Scientist: The target, a thioesterase domain-containing protein, is: MTTLWISHTQPRRIRRSPPHHPSCIHASTLVYKAVCTMQVTIRPHHLAANGYLHAGTVVTLADTACGFGCLASLPEGAHNFTTIELKSNFLRTATSGRLRATATLVHGGRRTQVWDATVVDDDERTLALFRCTQMLLYPK

The starting minibinder is: MPERFRPVAEVLDVDELEDGEFEPRFEARKRSGRRVRVRIRALVSEDAERVARGDKPYVIRRDGDTAEVEIRARSAAEFQRAFVEVLRELRR

Predicted starting complex, target first:
């Protein structure tokens, strides 16, 4: 059982992020809403040969944010999930700076969750819209 | 009539680091209603070494209303299970 959100593994360990981070998850007033924010600094390996950001980098960031949100929002009895659908619309690109995905719970059911994510750059310009559906797994 | 739920934990932020390392931060809610701020330092790598006795992929160190967690998982699936176990353990 493998999720897409960690499959983009890099070699060699590096230092931890700076003490300041640009975003926080805010508690939602909606019963089924949860928010997960994730960010990455664009590195050369995130760019395609033509110098533009790989679509896969954007999808991985958004899917990972949704995955963490899903794990943190599992209903009682569920122990994992698997992604059964995802979609992305790419609106803009970036070549440097930071990418920030903000994932918001749209539907928190017993059998499925649906998450939206928006990926933005440092200027808050939207680079991508993302949605995924996770099937929740329960022991038998 | 409860039409609203709060999630088991509120995820605050997740930093992705190179080499399959990342540092999720979130607040967990104990069954008592008390909040616990959690920082997880995580590595996912096929050759990750364990951090606890019994081949466990995680260790939790608590200090009051904060918790520091280290996860060293050998696969994404193992990480997911460990992460869920950590969240559930902190809720107790």

What is the site like?

Colleague: It spans the target's strand from Ala34 to Val40, a helical face bearing Phe68, Leu71 and Ala72, and loops containing Tyr32, Arg43 and Glu76. All structures and binding effects here are computed, not measured.

Scientist: The start has no reliable pose to read contacts from. What does Val8Pro/Asp13Ala/Arg88Lys do to the binder?

Colleague: It outperforms the start in silico and becomes the baseline. Pro8 rests against target Ala72 and Ser73, Ala13 grazes Thr37, and Lys88 makes no lasting contact. Proline may stiffen its loop, but no replacement is isolated.

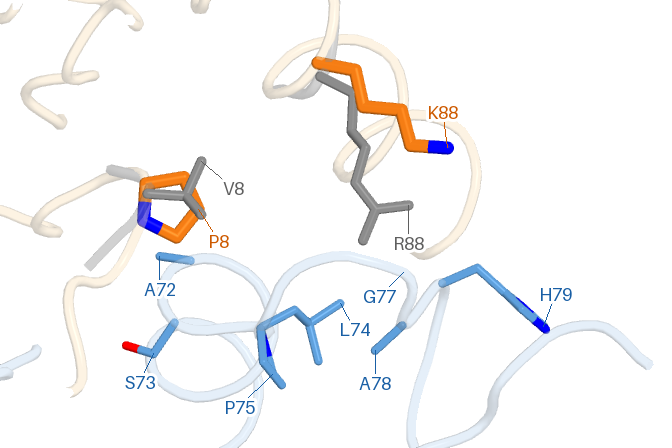
Val8Pro and Arg88Lys near target Ala72, Ser73 and His79, with old side chains gray, new ones orange and target residues blue. These views use one predicted model apiece and draw its polar contacts as dashes; the text follows the consensus of the predictions, so the two can differ.

Scientist: Pro8 sits on target Ala72 and Ser73. And reversing it with Pro8Val?

Colleague: That is a predicted loss. Val8 forms a backbone hydrogen bond with Ala72, but the pose shifts, and binder Val14 and Asp15 lose their hydrogen bonds to target Gln39, perhaps outweighing it.

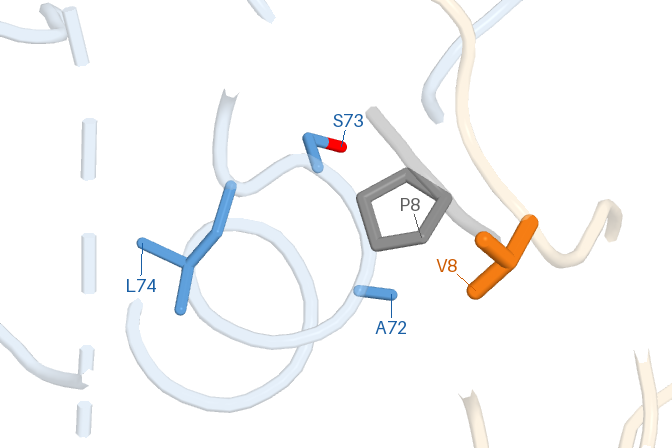
Pro8Val beside target Ala72, Ser73 and Leu74.

Scientist: Ala13, in the binder's first strand, only brushes target Thr37. What about Ala13Glu?

Colleague: A large predicted gain makes this the baseline. Glu13 hardly touches Thr37 either, but the binder shifts: Pro8 loosens from the target helix, while Leu12 pairs its backbone with target Val35 and Thr37 and packs against Cys36. The benefit probably comes through that strand pairing.

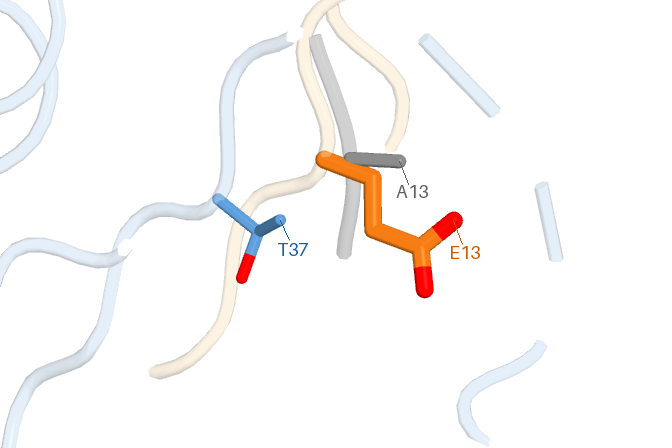
Ala13Glu near target Thr37, with the old binder overlaid on the new pose.

Scientist: Binder strand residues Glu18 and Glu27 have no stable target contact. How does Glu18Gly/Glu27Lys fare?

Colleague: It is far less likely to bind, by the model, and has no dependable pose. Glycine could loosen the strand, or the charge reversal could hurt.

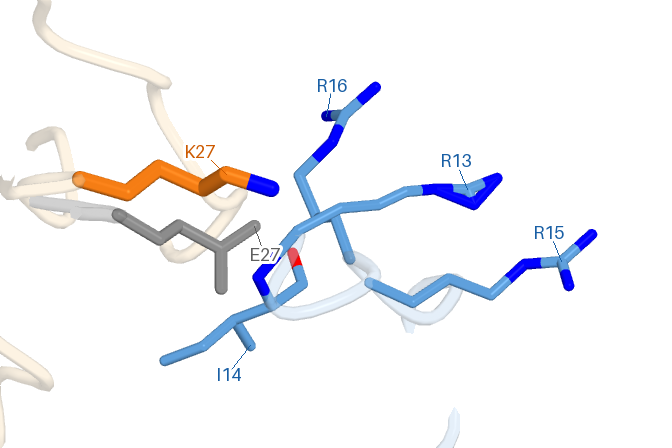
Glu27Lys overlaid on the baseline pose, near target Arg13, Arg15 and Arg16.

Scientist: In the binder's opening loop, Arg4 grazes target Tyr32, Phe5 lies against Leu74 and Pro75, and Glu10 bonds to Val35's backbone. What of Arg4Lys/Phe5Asp/Glu10Tyr?

Colleague: It underperforms badly in silico, with no settled pose. Putting a charge in place of Phe5's hydrophobic ring is one plausible cause.

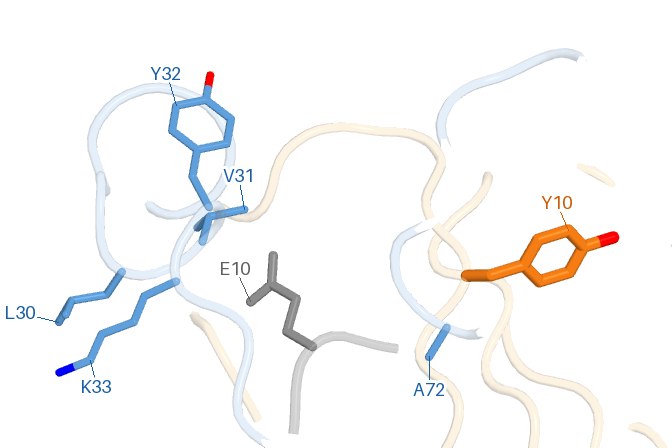
Glu10Tyr overlaid on the baseline pose, near target Tyr32, Lys33 and Ala72.

Scientist: Back at the two glutamates without steady partners, what about Glu18Ser/Glu27Lys?

Colleague: Expect a much weaker binder, again without a reliable pose. Glycine's flexibility therefore cannot explain both results. Each design removes Glu18 and adds Lys27, so either could be responsible.

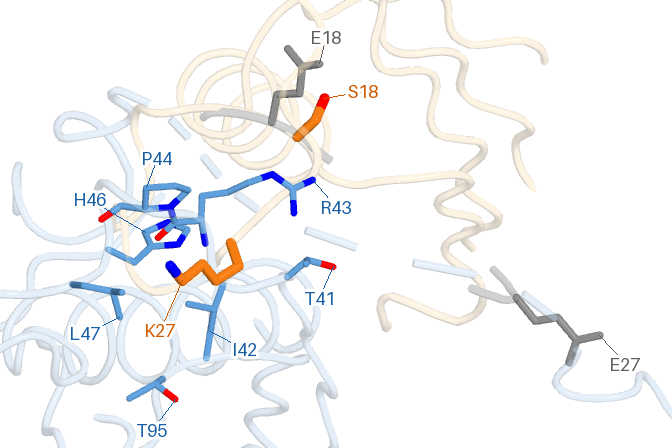
Glu18Ser and Glu27Lys overlaid on the baseline pose, near target Arg43, Pro44 and His46.

Scientist: Glu10 bonds to target Val35 through the backbone, and Glu13 skims Thr37. And Glu10Asp/Glu13Thr?

Colleague: The predicted loss is large. The binder sits differently, and neither new residue holds a contact. These positions may help align the strand, though the contacts don't show how.

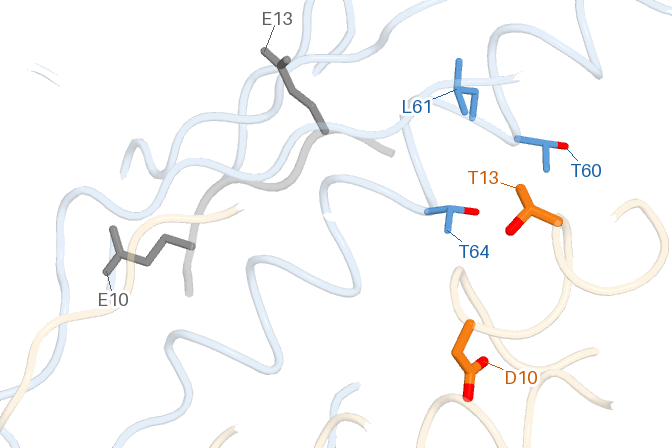
Glu10Asp and Glu13Thr near target Thr60, Leu61 and Thr64, with the old binder overlaid on the new pose.

Scientist: Neither Glu21, in the binder's second strand, nor Ala76, in its helix, engages the target steadily. What does Glu21Asp/Ala76Ile do?

Colleague: It is predicted to weaken binding sharply, leaving the pose uncertain. Aspartate suits strands poorly and isoleucine is bulkier than alanine, so the binder's fold may suffer.

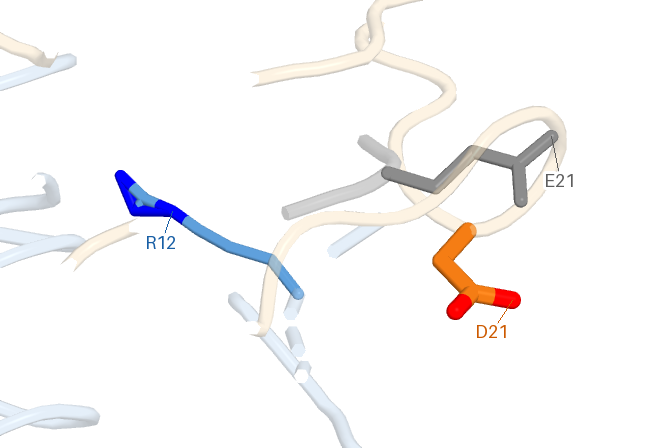
Glu21Asp overlaid on the baseline pose, near target Arg12.

Scientist: Pro8 now just grazes target Ala72, as strand residue Val11 does Val35. What about Pro8Val/Val11Arg?

Colleague: This greatly outperforms the baseline in silico and replaces it. Val8 hydrogen-bonds to Ala72's backbone, using an amide hydrogen that proline lacks, while Arg11 hardly touches Val35. The pose shifts, bringing binder Met1 onto target Val31 and Tyr32. Pro8Val alone was a predicted loss earlier, so Glu13, Arg11 or both may change its effect.

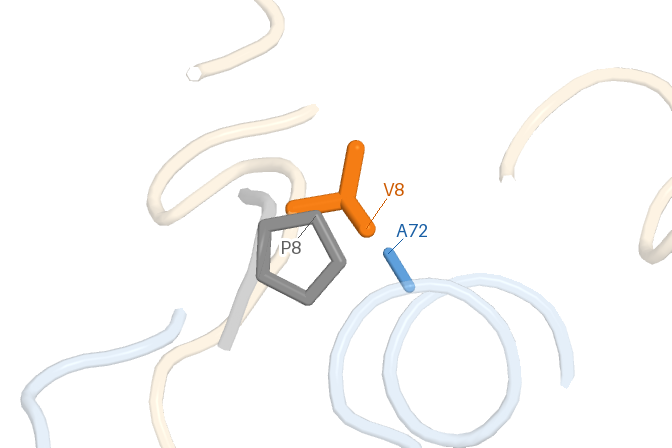
Pro8Val beside target Ala72.

Scientist: Gly20, in the loop after the binder's first strand, has no regular target partner. And Gly20Ser?

Colleague: By the model, binding becomes much less likely, and no pose is dependable. The turn may need backbone angles that favor glycine.

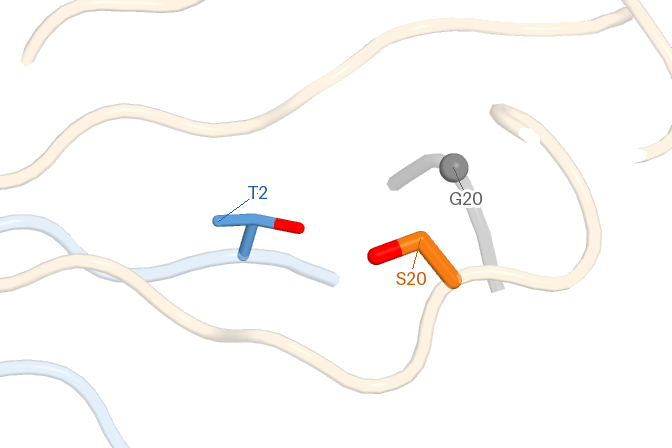
Gly20Ser near target Thr2.

Scientist: Met1 covers target Leu30, Val31 and Tyr32, while Pro24, in the second strand, meets Phe68. How does Met1Tyr/Pro24Tyr compare?

Colleague: It underperforms in silico. Tyr1 keeps a backbone hydrogen bond to Tyr32 but loses the packing. Tyr24 still meets Phe68, yet binder Phe22 leaves that ring and Asp19 loses target His45. Despite a new salt bridge from binder Glu16 to Arg43, the larger rings seem to fit less well.

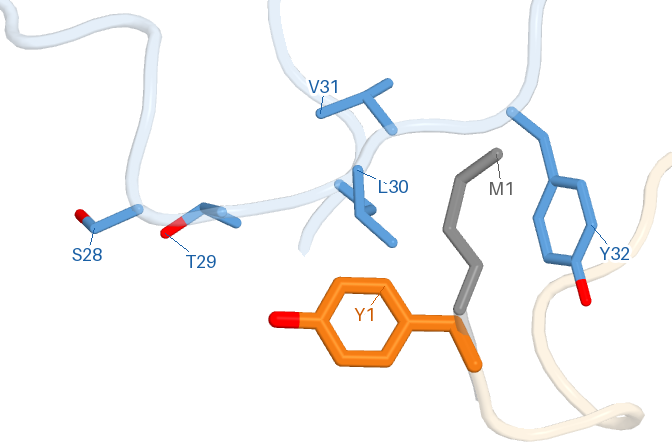
Met1Tyr beside target Leu30, Val31 and Tyr32.

Scientist: Leu12 pairs with the target strand and nestles against Cys36 and Ala72. What about Leu12Tyr?

Colleague: That brings a large predicted loss. Tyr12 keeps those contacts, but binder Met1 and Pro2 lose their hydrogen bonds to target Tyr32. The extra bulk may displace the opening loop.

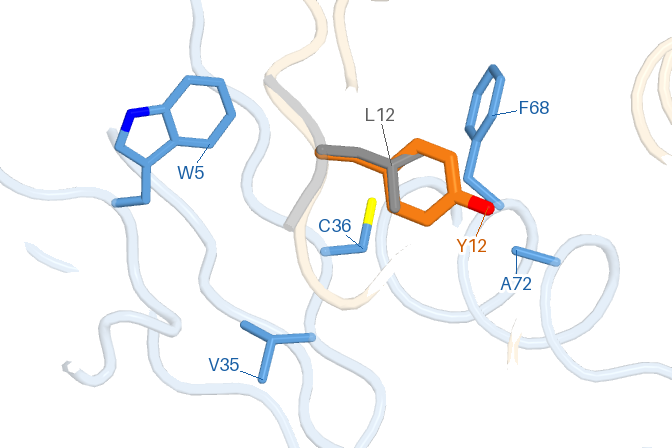
Leu12Tyr near target Cys36, Phe68 and Ala72, with the old binder overlaid on the new pose.

Scientist: Met1 lies along target Leu30 to Tyr32, Phe5 against Tyr32, Pro75, Gly109 and Arg110, and Asp15 hydrogen-bonds to Gln39. And Met1Gln/Phe5Glu/Asp15Ser?

Colleague: It is expected to be a weaker binder. Gln1 merely brushes target Ser28, Ser15 barely reaches Gln39, and Glu5 lies near target Glu76, which binder Arg4 no longer holds. Lost packing, a lost hydrogen bond and charge repulsion could all contribute.

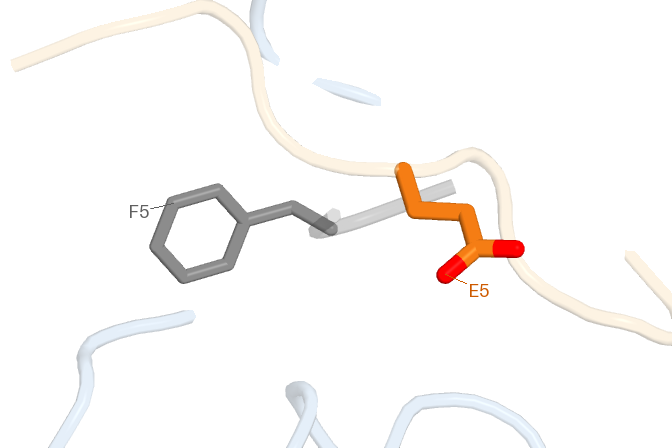
Phe5Glu, with the old binder overlaid on the new pose and no target residue close enough to draw.

Scientist: Loop residue Glu3 skims target Tyr32, and Gly20 has no steady partner. What does Glu3Val/Gly20Thr do?

Colleague: It falls far behind the baseline in silico. In a different pose, Thr20 touches target Met38 and Val3 holds nothing. This again fits a turn that needs glycine, although Val3 may contribute.

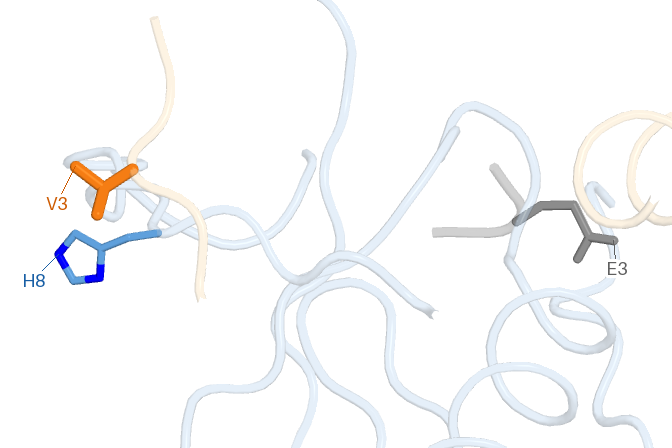
Glu3Val near target His8, with the old binder overlaid on the new pose.

Scientist: Met1 contacts target Leu30 to Tyr32, loop residue Asp19 hydrogen-bonds to His45, and helix residue Phe83 packs against Phe68 and Leu71. What of Met1Leu/Asp19Tyr/Phe83Met?

Colleague: The model makes it far less likely to bind, with no trustworthy pose. Separate parts of the interface change together, so the cause is unresolved.

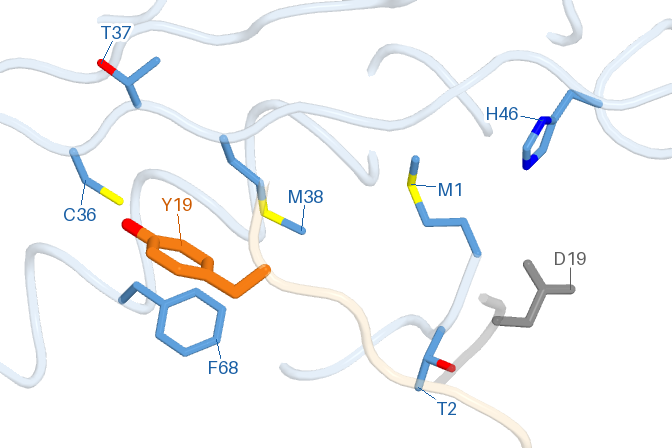
Asp19Tyr overlaid on the baseline pose, near target Met38, His46 and Phe68.

Scientist: Leu12 touches target Cys36 and Ala72, while Val44, in the third strand, has no lasting target contact. And Leu12Ile/Val44Ile?

Colleague: Predicted binding is about unchanged, so the baseline stays. Ile12 keeps the strand pairing and Cys36 but loses Ala72, and Ile44 stays off the interface. Matching leucine's size probably makes isoleucine tolerable.

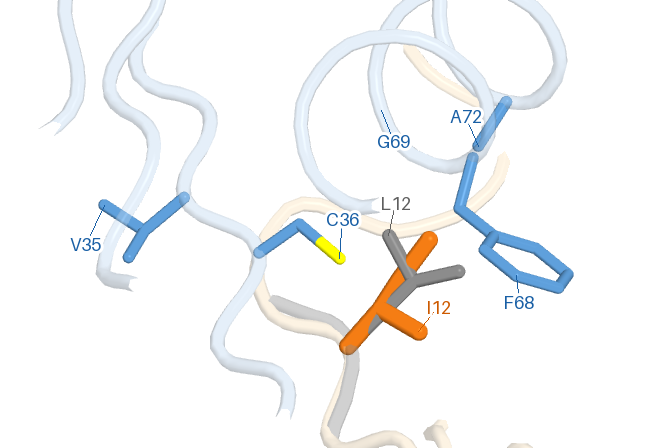
Leu12Ile among target Val35, Cys36, Phe68 and Ala72.

Scientist: Which design is best overall?

Colleague: The one from Pro8Val/Val11Arg, which far outperforms the start in silico and has a confidently modelled interface. Its net replacements are Val11Arg/Asp13Glu/Arg88Lys: MPERFRPVAERLEVDELEDGEFEPRFEARKRSGRRVRVRIRALVSEDAERVARGDKPYVIRRDGDTAEVEIRARSAAEFQRAFVEVLKELRR

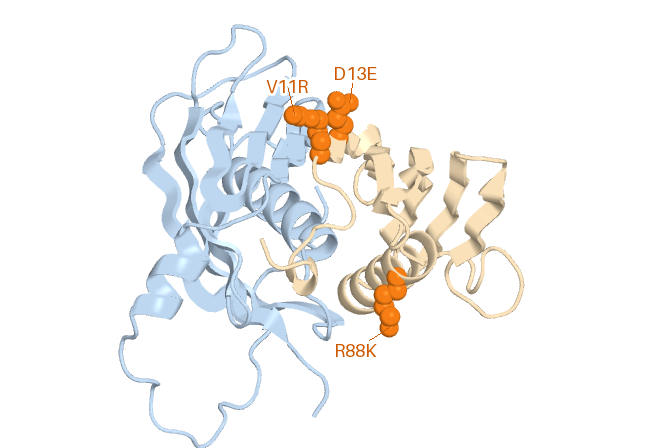
The final complex, with the target pale blue, the binder pale orange and side chains that differ from the start as orange spheres.

Scientist: So what does this target want?

Colleague: The predictions favor a binder strand whose backbone, at Glu10, Leu12, Val14 and Glu16, pairs with target Val35, Thr37 and Gln39. Position 12 suits a medium aliphatic side chain, and position 13 does better with glutamate than alanine. Hydrophobic Val14, Phe22, Pro24, Phe79, Phe83 and Leu87 cover the target patch around Met38, Phe68 and Leu71.

In the binder's opening loop, they favor Met1 and aromatic Phe5 against target Tyr32, with Val8 bonding to Ala72's backbone. At the edges, binder Asp15, Glu18, Asp19 and Arg31 supply polar partners for target Gln39, Arg43, His45 and Glu76, respectively.

They argue against tyrosine at binder position 12 and against replacing Gly20. Less certainly, since these came with other replacements, they disfavor an acid at position 5 and losing Glu18 while adding Lys27.